Client: The target is a thioredoxin domain-containing protein from Thermogemmatispora: MLYFLAPTCATCAQGSQPLARVIQAARTTGAIALAIDVNSWDRPADLEAFVRAVGQPAASTLRWGIDPSGGIVSAYGIQTLESMVVISASGQVFTVSATPLSPAQLTALLQQASAGASARDAQP

The starting design is a 66-residue minibinder: SSFVERMDRAYNLFSGSLKNEESRERFRSVYERYRRLFEEDGGDDPEIIEEFKREFYEVWNELRRQ

Predicted complex (target, then binder):
């Protein structure tokens, strides 16, 4: 799944910890979360400083990257910070949420995305 | 892409995360001031870019708390 943030966003930092707990619990199903810095002007050091401020367990549980051209933001039609995208194992978009999903909502969506990925893509 | 293109993308995302119209309107005023400045002086002046980044983040965080 994808989580869209910016390093100056305190609510993004706060939201990273519940997200990390869900990913840890779902790790055996292959669930991975990538936290994406939407500000392509940020340097790796800027993101690294934010990750340190967030702290554990999110710092090591999530994967962190910068959207270098805004291409990821564009491809998924992201319009707000803290947007979440749930992606199936086949790479298909399962859900796009403009607001943070609750731990229960995200857990259910990750289970559904794991169970239903390939069959639906074959026949629209 | 140019700094102005990056600025426009960031503005849309940050503005979309504000709770109310009044906050979005105040944030737009900051954005439009700097956008005009970059059009006049070019988007390559590092001092103006850093000033924009500083004010952009500070104002947004203030409005977000409201």
């Amino acid at each position: 799944m994808l989580y869209f943030l910016a390093p100056t966003c305190a609510t993004c930092a706060q939201g990273s910890q519940p997200l990390a707990r869900v990913i840890q619990a779902a790790r055996t199903t292959g669930a991975i979360a990538l936290a994406i810095d939407v500000n392509s002007w940020d340097r790796p050091a800027d993101l690294e400083a934010f990750v340190r401020a967030v702290g554990q367990p999110a710092a090591s549980t999530l994967r962190w990257g910068i959207d270098p051209s805004g291409g990821i933001v564009s491809a998924y039609g992201i319009q707000t910070l803290e947007s979440m995208v749930v992606i199936s194992a086949s790479g298909q978009v399962f859900t796009v949420s403009a607001t943070p999903l609750s731990p229960a909502q995200l857990t259910a969506l990750l289970q559904q995305a794991s169970a239903g990925a390939s069959a639906r893509d074959a026949q629209p | 892409s140019s700094f102005v293109e990056r600025m426009d993308r960031a503005y849309n995302l940050f503005s979309g995360s504000l709770k109310n119209e009044e906050s979005r309107e105040r944030f737009r005023s900051v954005y439009e001031r700097y956008r005009r400045l970059f059009e006049e002086d070019g988007g390559d002046d590092p001092e103006i870019i850093e000033e924009f980044k500083r004010e952009f983040y500070e104002v947004w965080n203030e409005l977000r708390r409201q």

How does it sit?

Consultant: Every structure and binding effect here is inferred by computation, not observed. The binder uses helices 1 and 3 against a mostly loop-built surface. Its F3, A10, F52, K53 and F56 surround target W41, and its L13 rests on target V38, V73 and I78 through T80. Binder F14 and W60 touch target L81, while binder R64 forms a salt bridge with target E82.

Client: Does the F14H+W60F mutant lose affinity for the target?

Consultant: No, it is predicted to gain affinity. On helix 1, H14 gives up target A6 and N39 but keeps L81 and hydrogen-bonds to T8. On helix 3, the smaller F60 still covers target C9 and L81. A polar ring may suit the threonine's hydroxyl, though either substitution could be responsible. This becomes the parent sequence.

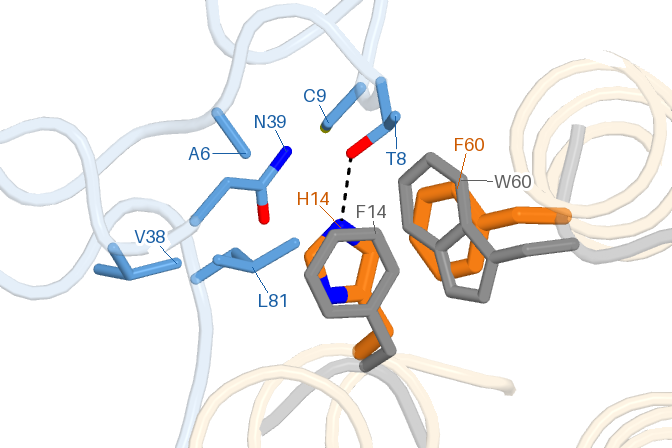
F14H+W60F near target T8, C9 and L81, with old side chains gray, new ones orange and target residues blue. Only one of the repeated predictions is pictured each time, with dashes for its possible hydrogen bonds; the discussion ignores those that don't recur across predictions.

Client: What does A10E+Y57A do to binding?

Consultant: It greatly weakens predicted binding. Helix 1's A10 lies against target W41; glutamate adds hydrogen bonds to target S40, but may crowd a charge into a tight spot. Helix 3's A57 still touches target T8, with much less bulk.

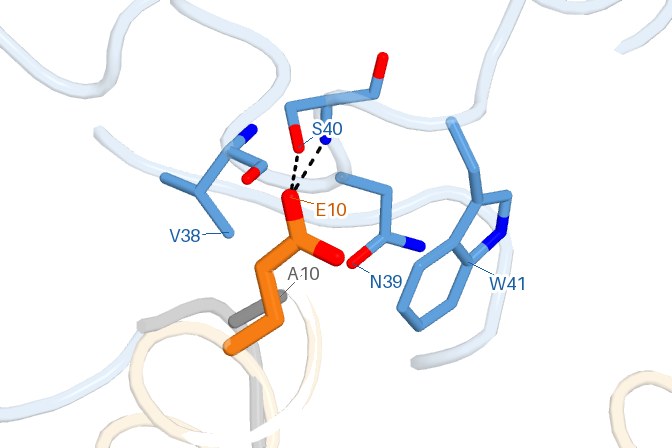
A10E beside target V38, N39, S40 and W41.

Client: Could H14Y+S17N+Y57W+F60Y weaken the interaction?

Consultant: Yes, it likely weakens it severely. All four side chains grow where the parent sequence meets target T8, C9 and L81. Crowding is conceivable, but there is no reliable bound model to inspect.

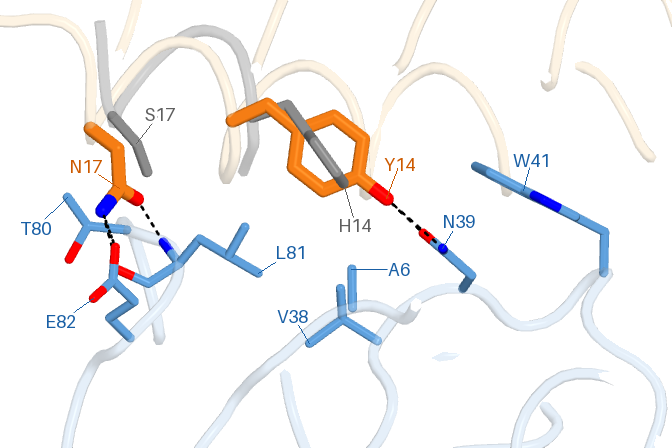
H14Y and S17N near target N39 and L81.

Client: Would swapping the parent sequence for R6K+R9Q+H14Y+R64A improve our binder?

Consultant: No, it is a predicted setback. On helix 1, K6 stays against target S40, Q9 moves its hydrogen bonding from target S69 to G70 and S74, and Y14 trades target T8 for N39. On helix 3, A64 forfeits the salt bridge to target E82, one plausible cost among several.

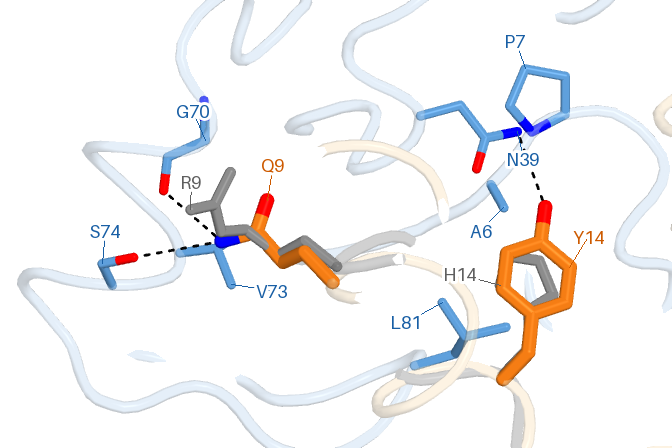
H14Y and R9Q near target N39, G70 and S74.

Client: Tell me whether R6Q+S17Y+F56S+R64Y binds better or worse than the parent sequence.

Consultant: Far worse, by prediction. Q6 shifts from target S40 to S69. Y17 and Y64 find hydrogen bonds around target T8 to T11, but abandon the bond to L81's backbone and the E82 salt bridge. S56 leaves target T8 and W41, probably sacrificing useful aromatic packing.

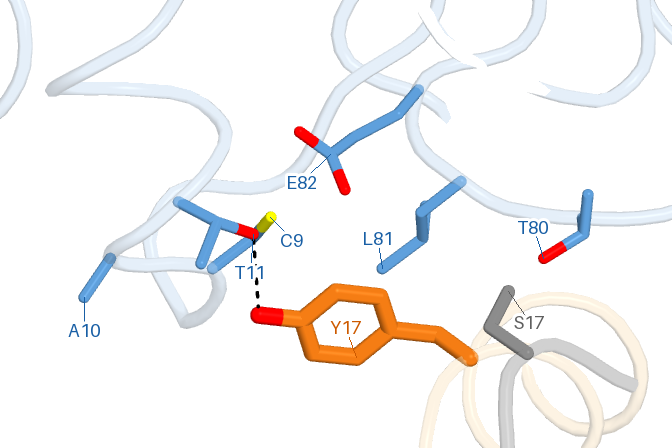
S17Y near target C9, T11 and L81.

Client: Does R6K alone lose affinity?

Consultant: No, modelled affinity rises. Lysine keeps target S40 and also reaches W41, whose ring may suit its slim, flexible chain. Binder R9 gains a hydrogen bond to target S40, although binder M7 slips off W41. K6 joins the parent sequence.

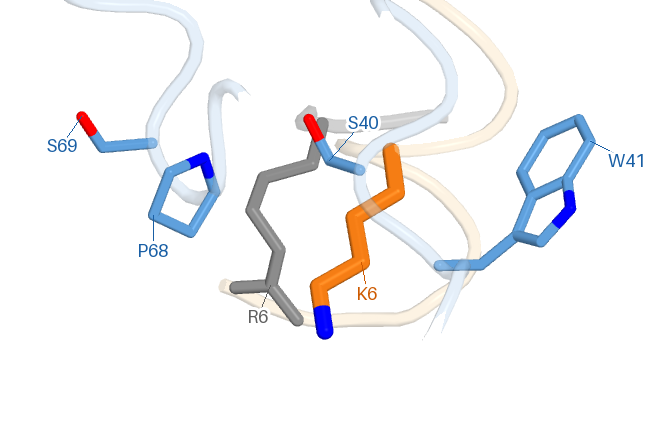
R6K beside target S40 and W41.

Client: What does F3L+R9N+N12W+K53R do to binding?

Consultant: It sharply weakens computed binding. L3 still meets target W41, but R53 leaves it for a salt bridge with target D42. The shorter N9 loses target S40 and G70, and W12, like the asparagine, only grazes target Q79. Thinner packing around W41 may contribute.

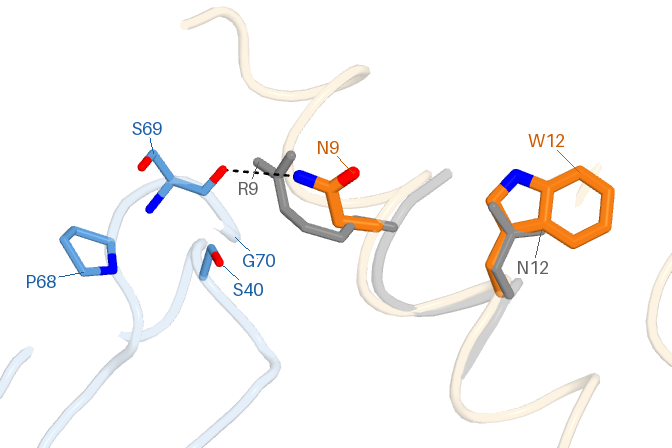
R9N and N12W, with target S40, S69 and G70.

Client: Could K6R+A10E+H14A+Y57W weaken the interaction?

Consultant: Yes, a large loss is expected. No dependable complex emerges, so explanations are tentative. The mutant undoes K6, puts a charge beside target W41, removes the histidine that bonds to target T8, and enlarges another neighbour of T8.

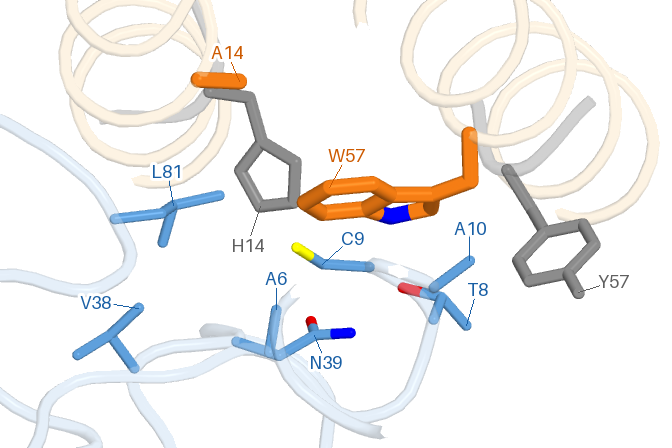
Y57W and H14A near target T8 and L81.

Client: Would R9Q+F56K improve on the parent sequence?

Consultant: No, it is a major predicted setback. Q9 exchanges hydrogen bonds to target S40 and S69 for ones to G70 and S74. K56 keeps target T8 but loses W41, as do binder K6 and F52. Lysine seems a poor stand-in for that ring, though Q9 may share the blame.

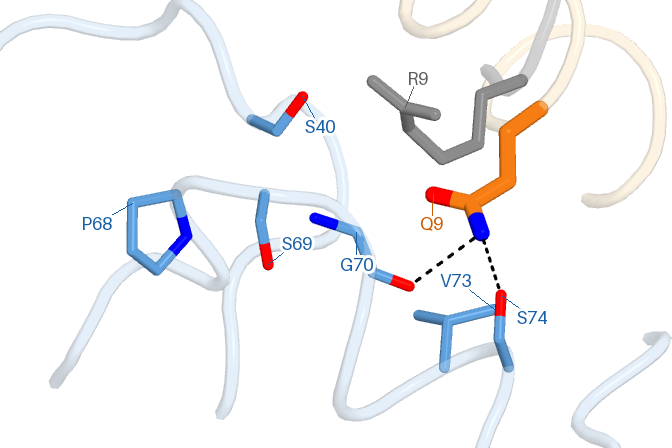
R9Q near target S40, S69, G70 and S74.

Client: Is S17D better or worse than the parent sequence?

Consultant: Much worse in the predictions. The helix 1 serine hydrogen-bonds to target L81's backbone. Aspartate bonds to target T80 instead and brings a negative charge near target E82. Repulsion and the lost backbone bond probably outweigh the new contacts.

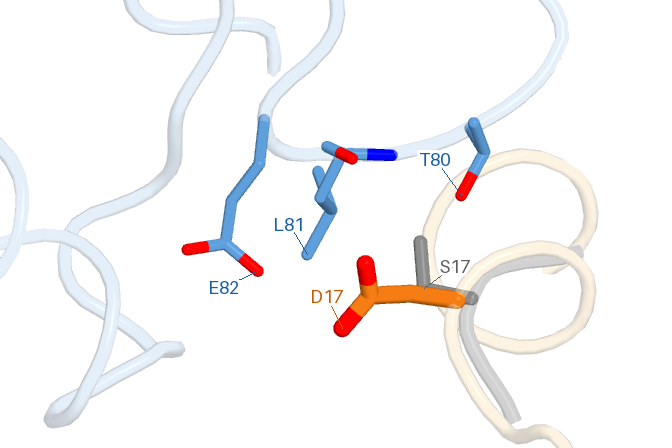
S17D beside target T80, L81 and E82.

Client: Does N61Y lose affinity?

Consultant: Yes, predicted affinity falls steeply. On helix 3, N61 hydrogen-bonds to the backbone of target T8 and A10. Tyrosine merely brushes T8, and binder F56 and F60 lose target T8 and C9 respectively. A compact amide apparently fits this backbone better than a bulky ring.

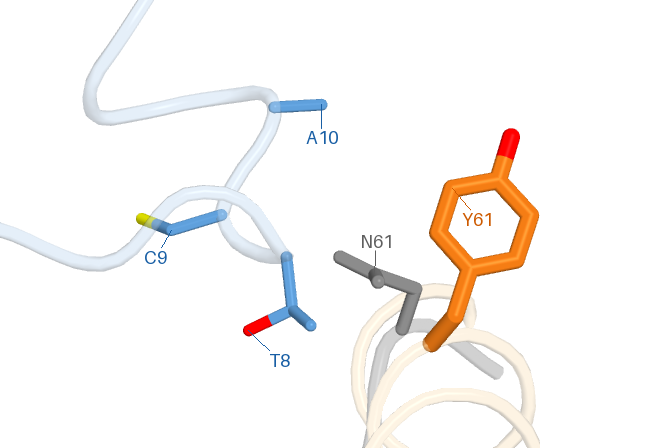
N61Y beside target T8, C9 and A10.

Client: What does F38L do to binding?

Consultant: Nothing notable; modelled binding holds steady. Neither side chain at this helix 2 position has lasting contact with the target. The parent sequence keeps F38.

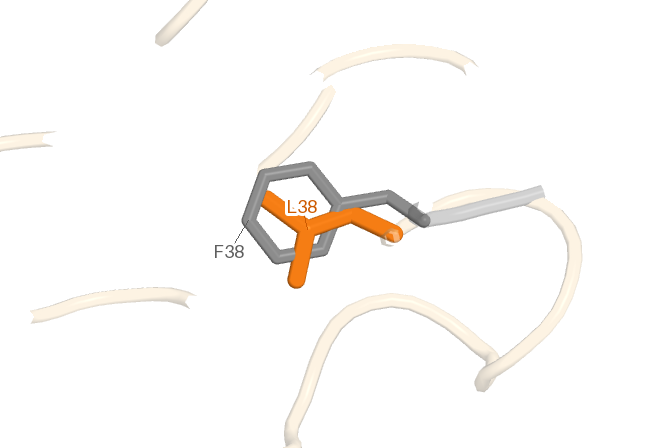
F38L, with no target residue close enough to draw.

Client: Could R9I+F52M+F56M+F60T weaken the interaction?

Consultant: Yes, it likely weakens it greatly, and no trustworthy bound arrangement appears. Isoleucine cannot reproduce arginine's hydrogen bonds, and helix 3 loses rings that cover target W41, T8, C9 and L81. Any of these could matter.

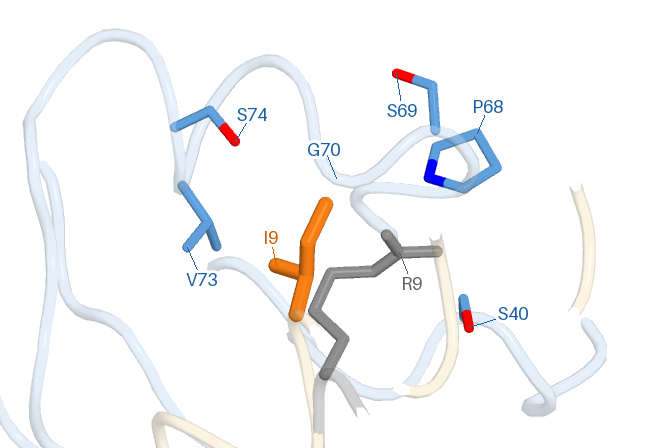
R9I near target S40, S69 and G70.

Client: Would N12R improve on the parent sequence?

Consultant: No, it is predicted to be a lateral change. Both residues only skim target Q79 from helix 1, so the added charge seems to find no partner. N12 stays.

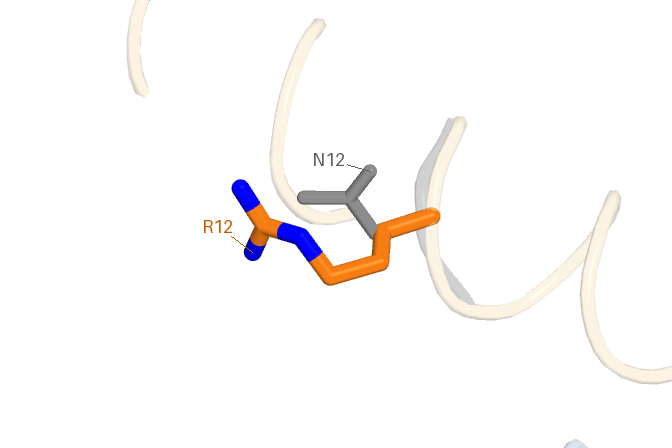
N12R, with no target residue close enough to draw.

Client: Tell me whether F52L+F56M binds better or worse.

Consultant: Far worse, as computed. M56 keeps target T8 and W41, but L52 loses W41, as does binder K6. Both replacements are hydrophobic, which suggests that aromatic shape matters at one or both of these helix 3 positions.

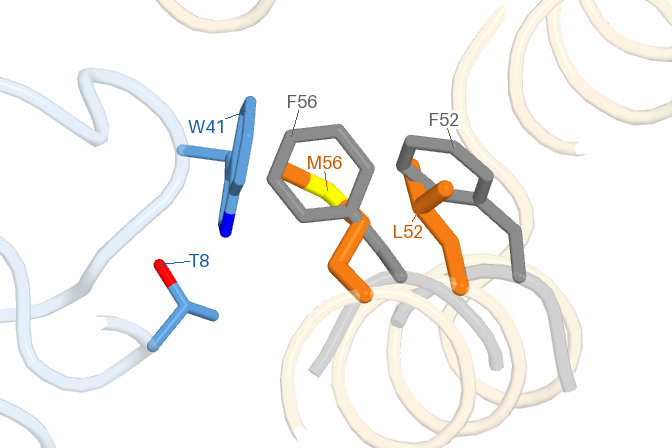
F56M and F52L beside target T8 and W41.

Client: Does E22A+Y57E+F60Y+R65A lose affinity?

Consultant: No, a gain is predicted. Positions 22, on helix 2, and 65, on helix 3, remain off the interface. E57 keeps target T8, Y60 keeps target C9 and L81, and binder N61 now also nestles against target A10. Such similar contacts don't explain the gain or single out a substitution. All four enter the parent sequence.

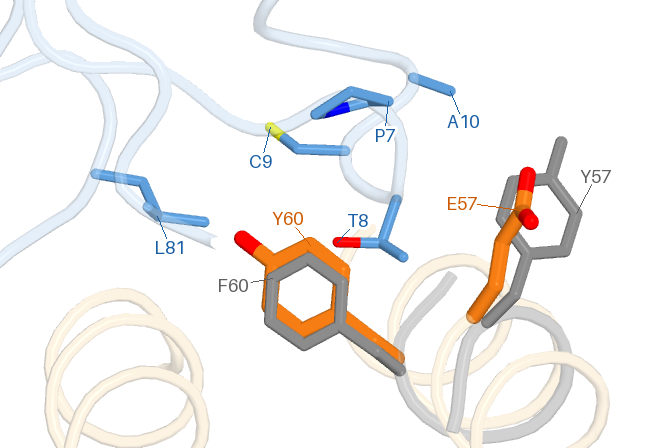
F60Y and Y57E near target T8, C9 and L81.

Client: What does R9Q+N12R+H14Y+E57Y do to binding?

Consultant: It weakens predicted binding substantially. Q9 loses target S40 and S69, R12 remains peripheral, and Y14 again swaps target T8 for N39. Y57 hydrogen-bonds to target W41, but binder F56 loses both W41 and T8, so the new rings may disturb existing packing.

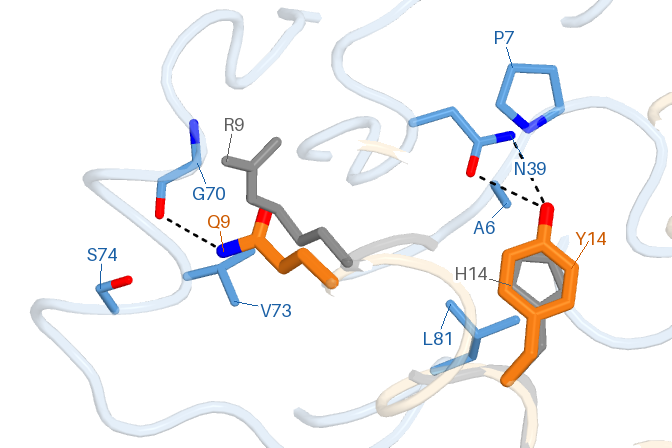
H14Y and R9Q near target N39, G70 and V73.

Client: Could F38L+E51A weaken the interaction?

Consultant: Unlikely; it should stay similar. Neither position, on helices 2 and 3 respectively, engages the target before or after. Neither substitution is kept.

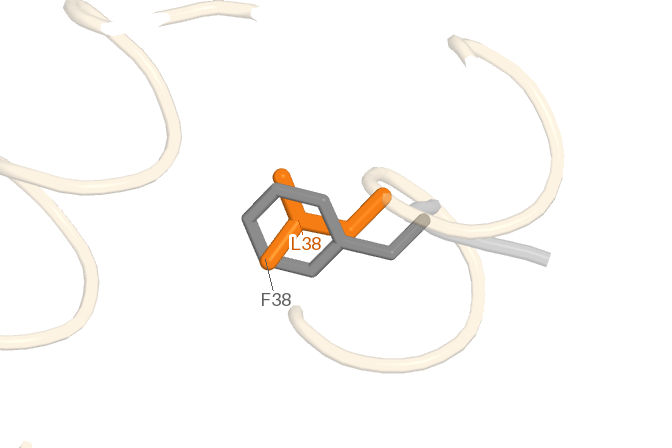
F38L, with no target residue near enough to show.

Client: Would S15A improve on the parent sequence?

Consultant: No, the predicted change is lateral. This helix 1 serine has no stable target contact, and neither does alanine, so its hydroxyl seems dispensable. S15 stays.

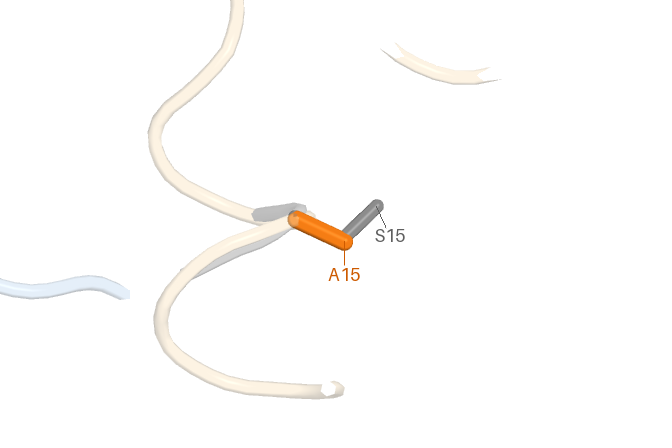
S15A, with no target residue near enough to show.

Client: Which design comes out best overall?

Consultant: The one carrying R6K+F14H+E22A+Y57E+W60Y+R65A, predicted to bind far better than the start, with a confidently modelled interface: SSFVEKMDRAYNLHSGSLKNEASRERFRSVYERYRRLFEEDGGDDPEIIEEFKREFEEVYNELRAQ

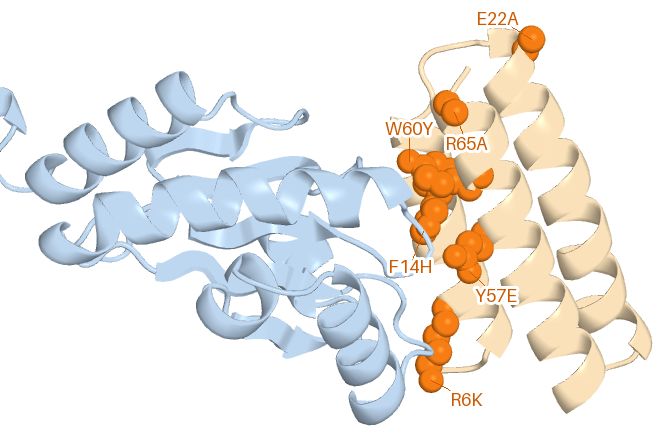
The final complex, with the target pale blue, the binder pale orange and side chains that differ from the start as orange spheres.

Client: What does this target want from a binder?

Consultant: The predictions favor enclosing target W41 with binder F3, K6, a small A10, K53 and the aromatic F52 and F56. Hydrophobic L13 spans target V38, V73 and I78 through L81, while a ring at binder position 60 covers target C9 and L81.

Around that packing, they favor well-placed polar groups: binder R9 for target S40 and S69, H14 for T8, S17 for L81's backbone, N61 for the backbone of T8 and A10, and R64 for E82. Support is most direct for K6, S17 and N61, where substitutions appear alone.

They argue against aspartate at binder position 17 and tyrosine at 61. Less certainly, because the substitutions come in groups, they disfavor glutamate at 10, replacing R9 or H14, and removing the rings at 52 and 56.